# Reading an antibody interface with IscA, change by change

How can one binding surface suit acidic, basic and oily patches that lie side by side? Charged groups need partners to make up for the water they shed, while nonpolar groups need a close fit. This is the problem posed by a site on the Fe-S cluster assembly iron-binding protein IscA from Cytophagales, whose sequence here may represent just one domain.

Target: MKLRFEDHSLRLRLSEEEVQQFAQAGRVAVTVPLGPTAADHLTYALERAENEEFRITHGAGAITVKVPATLAHHWTSTDQNGLTATLMMAQDQPLKILIEKDLDCRH

Starting antibody Fv: VH: EVKLQQSGAELVKPGASVKLSCTASGFDEDLLYIHWVKQRPGQGLEWIGRIFPKLGDTKYDPKFQGKATITVDMYSNIAYLRLTSLTSEDTAVYYCGRLPNMGIRFLWGAGTTVTVSS VL: DIELTQSPSSVPVTLGESVSISCRSSTSLLDSDGDSLLYWFLQRPGQSPQLLIYYGSYRVSGVSDRFSGSGSGTDFTLRISRVEAGDFGVYYCLQSRKAPRTFGSGTKLEIK

Backbone model:
């Protein structure tokens, strides 16, 4: 799963296998080591939420994007390419969230 | 600058149907639900249901099943609330809105008054 | 459905006093990340509701620091310090933990 931050946007791109894992298990995550100990890491994840709230959480070396189940089920079961949301963070700063299928555009 | 504009007041007879509108910009650009809320005169707020405009996906409070239908026209960016088999219990102000989510982009329309009178 | 019980149903308050309003949920509003999915609104006479607090305790940007939310899980409190004329109206809690979303019955803040 690819993570990209650009200014006020966060993008997650899932491979076909990761989309299937997300559809089945409701979660896909990547842990990246950032230092010499096991505690020095970043985890970034996409989760299906039990409620109807689109959210982002962070803490304990993890960033998690939570997608409402109805939207997640539709996205994973159709040819819809992406999910987008604009969340207003602290001080009314927007954060645009993009969740996309990593489609092979090379023929 | 998103705005929610609601249709004008309705005076209707018992047994009739009414269709209320809520106009907003940018339905298909964000993952935003449009909610409908009822408020009877001097009473509290009741959640009717919501639609996700991009998918047409709806969810209702069970007590509004069969009474209320929420639809959207993505071409015109208008959400609708249809109420059927009207009775005096349906006399209320009906709000459309973007209810709170993380990110707190909260908006309410000014409301549409429906009066059911014999 | 999740029931939200607000108390008191009304409270007369003198300008400059402080007041607390209660909202109790029939089931826990905690989500898997430890946030309580509860909101507080003020509806002033003749107006649409205004959001004050989200997730039990987070104040919306631009809302006065005289408003503070506390509580978690099932029991929530909205405190209003140094009540001003613009604070009168009906306060509602709303849960978004499960559909259908439900409002509390309201607490009317009245001038004494």

Every structure and binding outcome below is a computer prediction, with nothing measured in a laboratory. Numbering runs sequentially along each chain and follows no antibody convention. Binder residues are marked heavy-chain or light-chain, and the CDRs are their binding loops. Each round is compared with the working design, the best one so far, which begins as the starting Fv.

## Round 1

Q: Heavy-chain N101, in CDR-H3, rests against target E53 and hydrogen-bonds to the backbone of F54. Light-chain L37, in CDR-L1, lies against target N51 and E53. What follows from heavy-chain N101G + light-chain L37Q?

A: The pair is predicted to be tolerated, with no gain, so the working design stays. The glycine only grazes target E53. The glutamine hydrogen-bonds to E53, while light-chain Y39 and S96 stop doing so. The new bond may partly offset the losses.

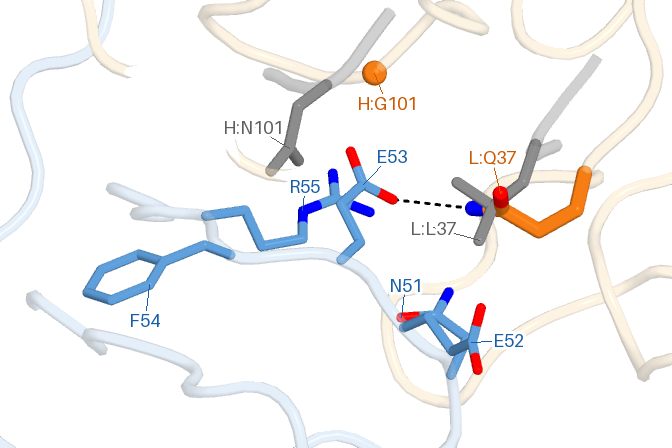
Heavy-chain N101G + light-chain L37Q near target N51, E52, E53, F54 and R55, with old side chains gray, new ones orange and target residues blue. Only one of the repeated predictions is pictured each time, with dashes for its possible hydrogen bonds; only those that persist from model to model count as bonds in the text.

## Round 2

Q: Heavy-chain R50, in CDR-H2, forms a salt bridge with target E52, and light-chain S61, in CDR-L2, hydrogen-bonds to target D92. How does heavy-chain R50K + light-chain S61Y fare?

A: It is predicted to be damaging and is dropped. The complex cannot be placed reliably, so the new contacts are unknown. Lysine may lack arginine's reach, or tyrosine may be too bulky for the serine's spot.

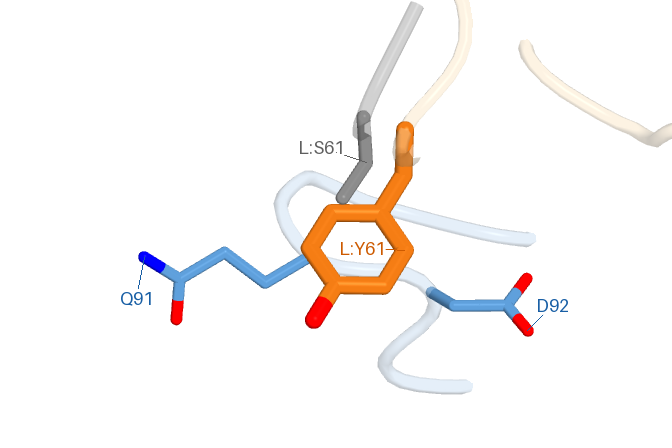
Light-chain S61Y with target Q91 and D92.

## Round 3

Q: Heavy-chain K54, in CDR-H2, only brushes target Q80, and heavy-chain R105, in CDR-H3, only brushes target M88. What does heavy-chain K54V + R105L do?

A: The prediction is that it is damaging, and it is not kept. The leucine settles against target M88, while the valine finds no lasting partner. Removing two positive charges might weaken attraction to the target's acidic groups, but the contacts do not explain the loss.

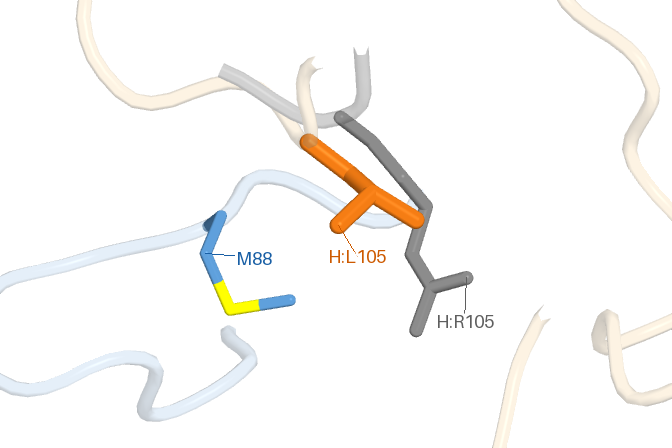
Heavy-chain R105L with target M88.

## Round 4

Q: Light-chain L37 lies against N51 and E53 in a target loop. What happens with the much larger side chain of L37W?

A: Tryptophan is predicted to be tolerated, without displacing the working design. It keeps both contacts and reaches target R55, but hydrogen bonds from heavy-chain D30 to target T86 and from light-chain S96 to target E53 disappear. The position seems to have room for bulk without rewarding it.

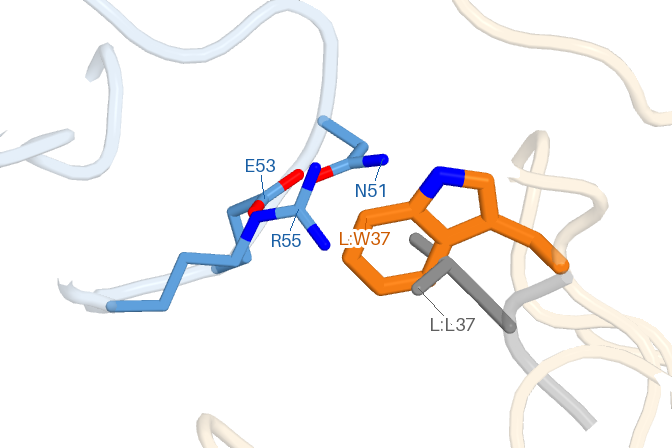
Light-chain L37W with target N51, E53 and R55.

## Round 5

Q: Heavy-chain L55, in CDR-H2, leans on H74 in a target helix. What comes of swapping it for its isomer, L55I?

A: This change is predicted to be advantageous and joins the working design. Isoleucine touches target L71 as well as H74, and heavy-chain F52 gains contact with target T70. Size and polarity are unchanged, so the likely reason is shape: branching nearer the backbone appears to fit this helix better.

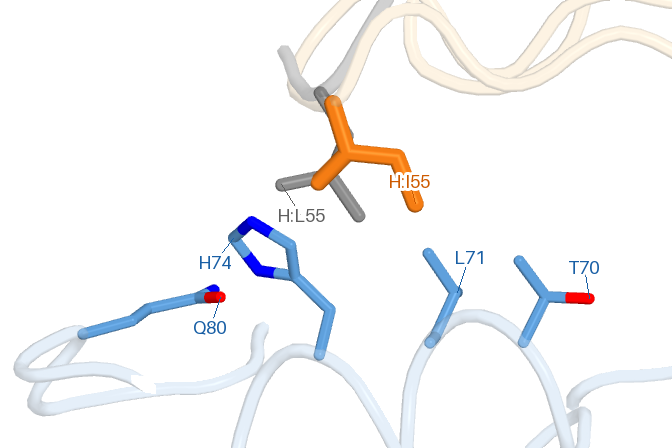
Heavy-chain L55I with target T70, L71, H74 and Q80.

## Round 6

Q: Heavy-chain R105 now lies against target M88 and forms a salt bridge with D92. Light-chain S32, in CDR-L1, hydrogen-bonds to target K66. What is the effect of heavy-chain R105Y + light-chain S32D?

A: Together they are predicted to be damaging, and neither is kept. Tyrosine retains the M88 contact but loses the salt bridge, and aspartate hardly reaches K66. Heavy-chain G103 loses its backbone hydrogen bond to target M88, heavy-chain I104 leaves target L87, and light-chain Y55 loses its hydrogen bond to target R55. A loosened CDR-H3 is a plausible cause, though either change could be responsible.

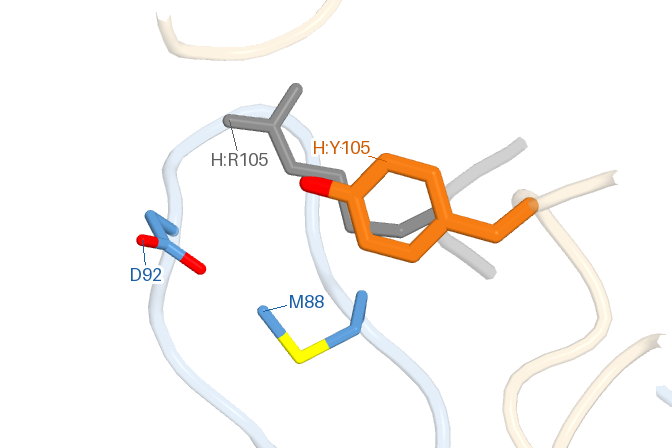
Heavy-chain R105Y with target M88 and D92.

## Round 7

Q: In CDR-H3, heavy-chain N101 touches target E53, and heavy-chain G103 makes a backbone-to-backbone hydrogen bond with target M88. How does heavy-chain N101L + G103L compare?

A: The two leucines are predicted to be tolerated but are not adopted. The first skims target F54, T86, L87 and M88, and the second skims M88. Heavy-chain I104 and R105 lose contacts on that strand, while gains elsewhere, including heavy-chain L32 against target F54, may compensate.

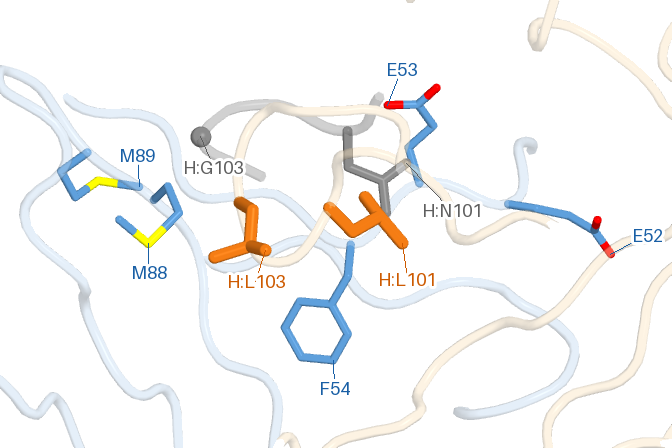
Heavy-chain N101L + G103L with target E52, E53, F54, M88 and M89.

## Round 8

Q: Heavy-chain D57, in CDR-H2, sits against target T70, and light-chain D31, in CDR-L1, forms a salt bridge with target R55. What results from heavy-chain D57K + light-chain D31G?

A: Predicted binding is about level, so the pair is tolerated and the working design stands. Lysine still touches T70, suggesting that this contact does not depend on the sign of the charge. Glycine has no persistent partner, but light-chain D33 and D35, which also pair with R55 in the starting design, may cover for it.

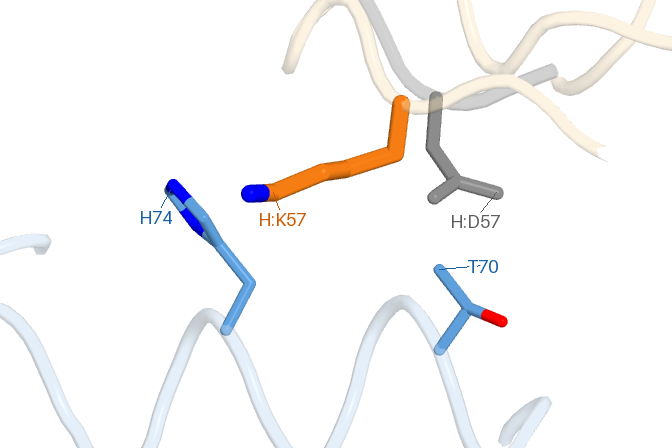
Heavy-chain D57K with target T70 and H74.

## Round 9

Q: Light-chain R97, in CDR-L3, forms a salt bridge with target E50. What does R97K do?

A: It is predicted to be tolerated, a neutral result that is not carried forward. The lysine loses the bridge and merely brushes target N51. That bridge probably contributes little, as is common when water competes for both charges.

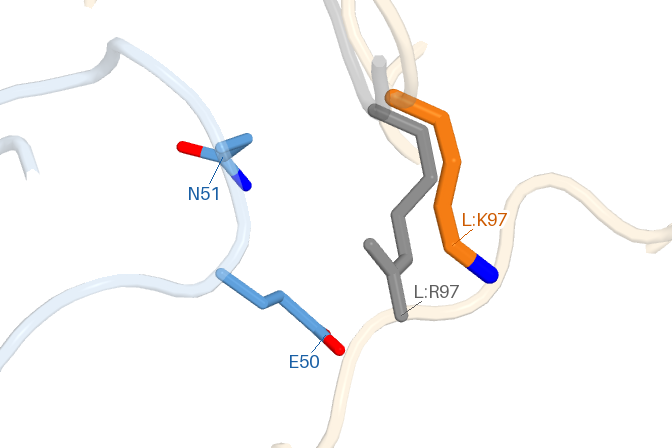
Light-chain R97K with target E50 and N51.

## Round 10

Q: Heavy-chain I55 contacts target L71 and H74. Light-chain S96, in CDR-L3, touches and hydrogen-bonds to target E53. What about heavy-chain I55L + light-chain S96K?

A: The combination is predicted to be damaging, so isoleucine and serine stay. New salt bridges join the lysine to target E53 and light-chain R101 to target E52. However, the leucine touches only H74, and heavy-chain F52 leaves target T70. Undoing round 5 could account for the loss, leaving the lysine's own effect unknown.

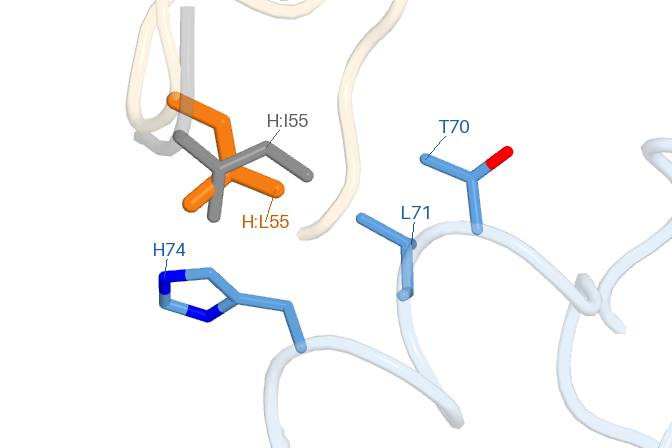
Heavy-chain I55L with target T70, L71 and H74.

## Round 11

Q: Heavy-chain R50 forms a salt bridge with target E52. How does R50Y fare on its own?

A: Tyrosine is predicted to be damaging here, and arginine remains. The new residue touches E52 and hydrogen-bonds to it but offers no countercharge. Heavy-chain R105 also loses its bridge to target D92. With round 2, this suggests that E52 favors arginine's combination of charge and reach, although lysine has not been tested alone.

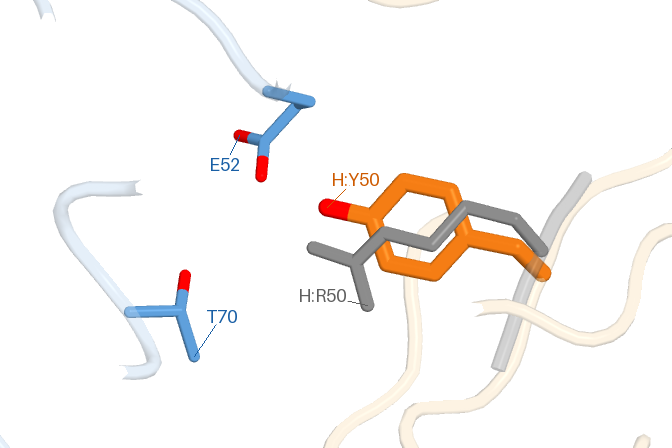
Heavy-chain R50Y with target E52 and T70.

## Round 12

Q: Heavy-chain I104, in CDR-H3, rests on L87 in a target strand. What is expected of I104S?

A: Serine is predicted to be tolerated, leaving the working design as it is. It gives up L87 and hydrogen-bonds to target D92 instead, apparently an even trade of a nonpolar contact for a polar one.

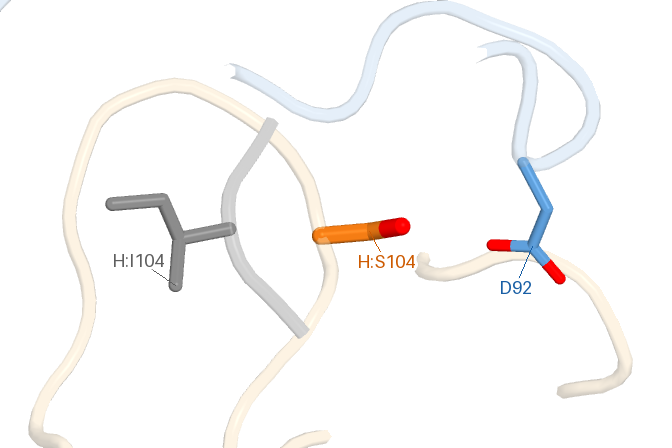
Heavy-chain I104S with target D92, the old binder laid onto the new pose.

## Round 13

Q: Light-chain S32 hydrogen-bonds to target K66. What happens with S32R?

A: The change is predicted to be tolerated, with no advantage, and is set aside. Arginine lies along target E50 and forms a salt bridge with it, while heavy-chain L32 gains contact with target F54. The long side chain seems simply to exchange one polar partner for another.

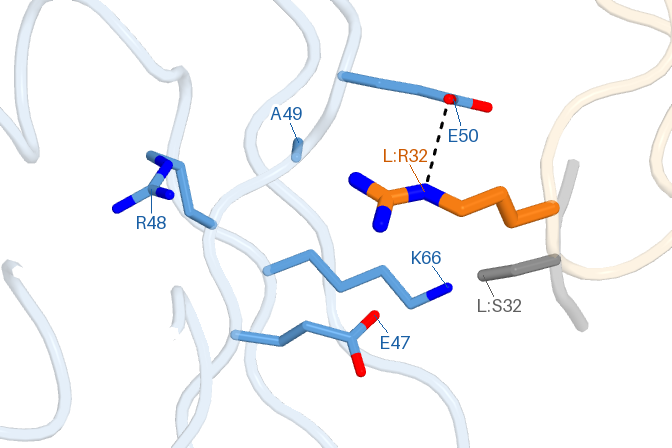
Light-chain S32R with target E47, R48, A49, E50 and K66.

## Round 14

Q: Light-chain D31 forms a salt bridge with target R55. What does D31A do by itself?

A: Alanine, too, is predicted to be tolerated, and the working design is unchanged. It only skims target E50 and R55. Light-chain S32 shifts its hydrogen bonding from target K66 to E50, and heavy-chain K59 settles against target E52. As in round 8, this aspartate appears dispensable while its acidic neighbors remain.

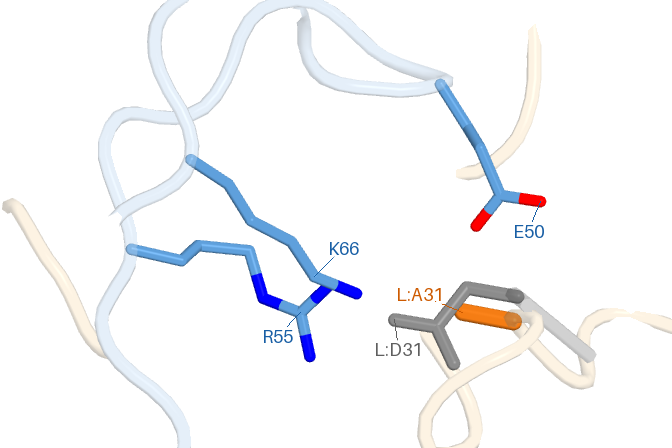
Light-chain D31A with target E50, R55 and K66.

## Round 15

Q: Heavy-chain D30, in CDR-H1, now only grazes target T86. Heavy-chain F52, in CDR-H2, lies against target T70 and L71. What follows from heavy-chain D30T + F52I?

A: The pair is predicted to be strongly advantageous, and both changes enter the working design. Threonine sits against T86, and isoleucine keeps both helix contacts. Heavy-chain E29 now meets target T84 and A85 and makes a backbone-to-backbone hydrogen bond with T86, though heavy-chain R105 leaves target M88. Threonine's liking for extended backbones may help this strand pairing, or the smaller isoleucine may allow a closer approach. Neither can take the credit alone.

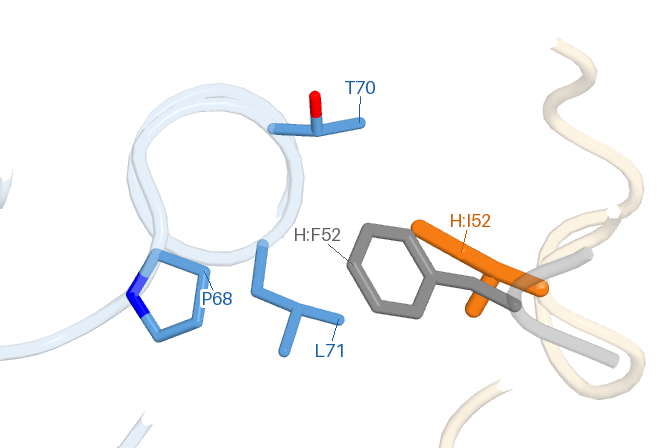
Heavy-chain F52I with target P68, T70 and L71.

## Round 16

Q: In CDR-H3, heavy-chain P100 just brushes target E53, and heavy-chain G103 now just brushes target M88. How does heavy-chain P100K + G103L fare?

A: It is predicted to be severely damaging and is discarded. Neither new residue holds a target contact. Heavy-chain M102 gains target L87, but heavy-chain E29 loses its hold on target T84, A85 and T86. G103L was part of a tolerated pair on an earlier design in round 7, so suspicion leans toward losing proline, whose ring may brace the loop.

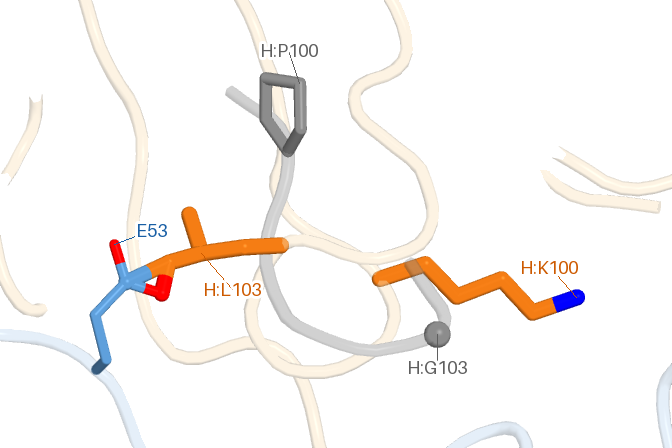
Heavy-chain P100K + G103L with target E53, the old binder laid onto the new pose.

## Round 17

Q: Heavy-chain L31, in CDR-H1, now has no stable target partner, and heavy-chain P100 lightly touches target E53. What does heavy-chain L31F + P100V bring?

A: The predicted effect is damaging, so the working design stands. Phenylalanine finds no partner either, and valine only grazes target M88. Despite some gains elsewhere, heavy-chain N101 loses its E53 contact and its hydrogen bond to the target's F54 backbone. This fits a disturbed CDR-H3, though the phenylalanine may contribute.

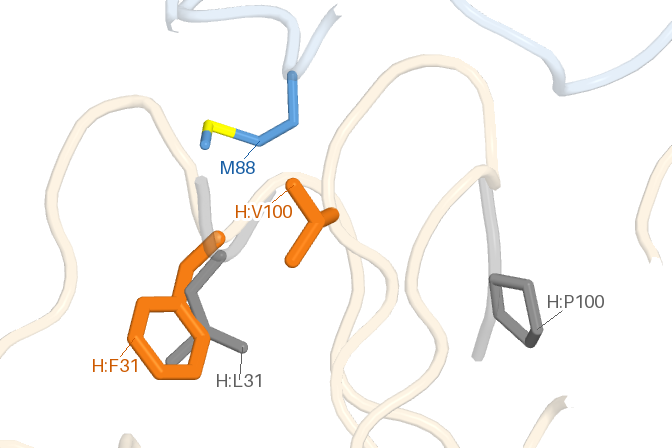
Heavy-chain L31F + P100V with target M88, the old binder laid onto the new pose.

## Round 18

Q: Heavy-chain Y33, in CDR-H1, lies against target E52 and hydrogen-bonds to its backbone, while heavy-chain P100 brushes target E53. What comes of heavy-chain Y33K + P100H?

A: The pair is predicted to be severely damaging and is not kept. No dependable arrangement of the complex emerges, so there are no new contacts to read. Losing the tyrosine's fit, the proline's rigidity or both could be the cause.

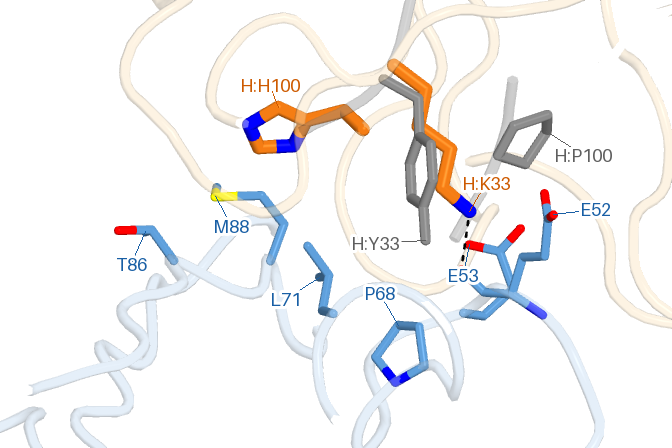
Heavy-chain Y33K + P100H with target E52, E53, P68, L71, T86 and M88.

## The resulting design

The best design carries heavy-chain D30T + F52I + L55I, with the light chain unchanged. It is predicted to bind far better than the starting Fv, and its modelled interface is moderately confident.

Final sequence: VH: EVKLQQSGAELVKPGASVKLSCTASGFDETLLYIHWVKQRPGQGLEWIGRIIPKIGDTKYDPKFQGKATITVDMYSNIAYLRLTSLTSEDTAVYYCGRLPNMGIRFLWGAGTTVTVSS VL: DIELTQSPSSVPVTLGESVSISCRSSTSLLDSDGDSLLYWFLQRPGQSPQLLIYYGSYRVSGVSDRFSGSGSGTDFTLRISRVEAGDFGVYYCLQSRKAPRTFGSGTKLEIK

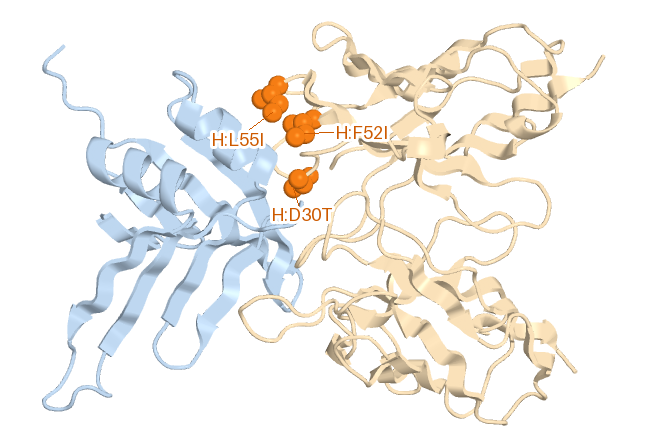
The whole final complex, with the target pale blue, the binder pale orange and side chains that differ from the start as orange spheres.

## What this target wants from a binder

Against the target helix bearing T70, L71 and H74, the predictions favor branched nonpolar side chains: isoleucine at heavy-chain 55 and, as part of a pair, at heavy-chain 52. Along the target strand from T84 to T86, they favor backbone pairing by heavy-chain E29, with threonine beside it at heavy-chain 30.

At the target's acidic loop, the predictions favor keeping heavy-chain R50 opposite E52, supported by heavy-chain Y33 and K59. Light-chain Y39, Y55, S96 and R101 give target E53 polar partners. Light-chain aspartates 31, 33 and 35 meet target R55 and K66, although D31 can be spared. Light-chain 32, 37 and 97 and heavy-chain 104 also accept substitutions, without predicted gain.

The predictions argue against replacing heavy-chain R50 and, less directly, heavy-chain P100 or R105, whose replacements were all damaging but always came with a second change. They give little reason to add bulk or salt bridges for their own sake, and instead favor a close fit to the helix and strand with the charge pairing at target E52 preserved.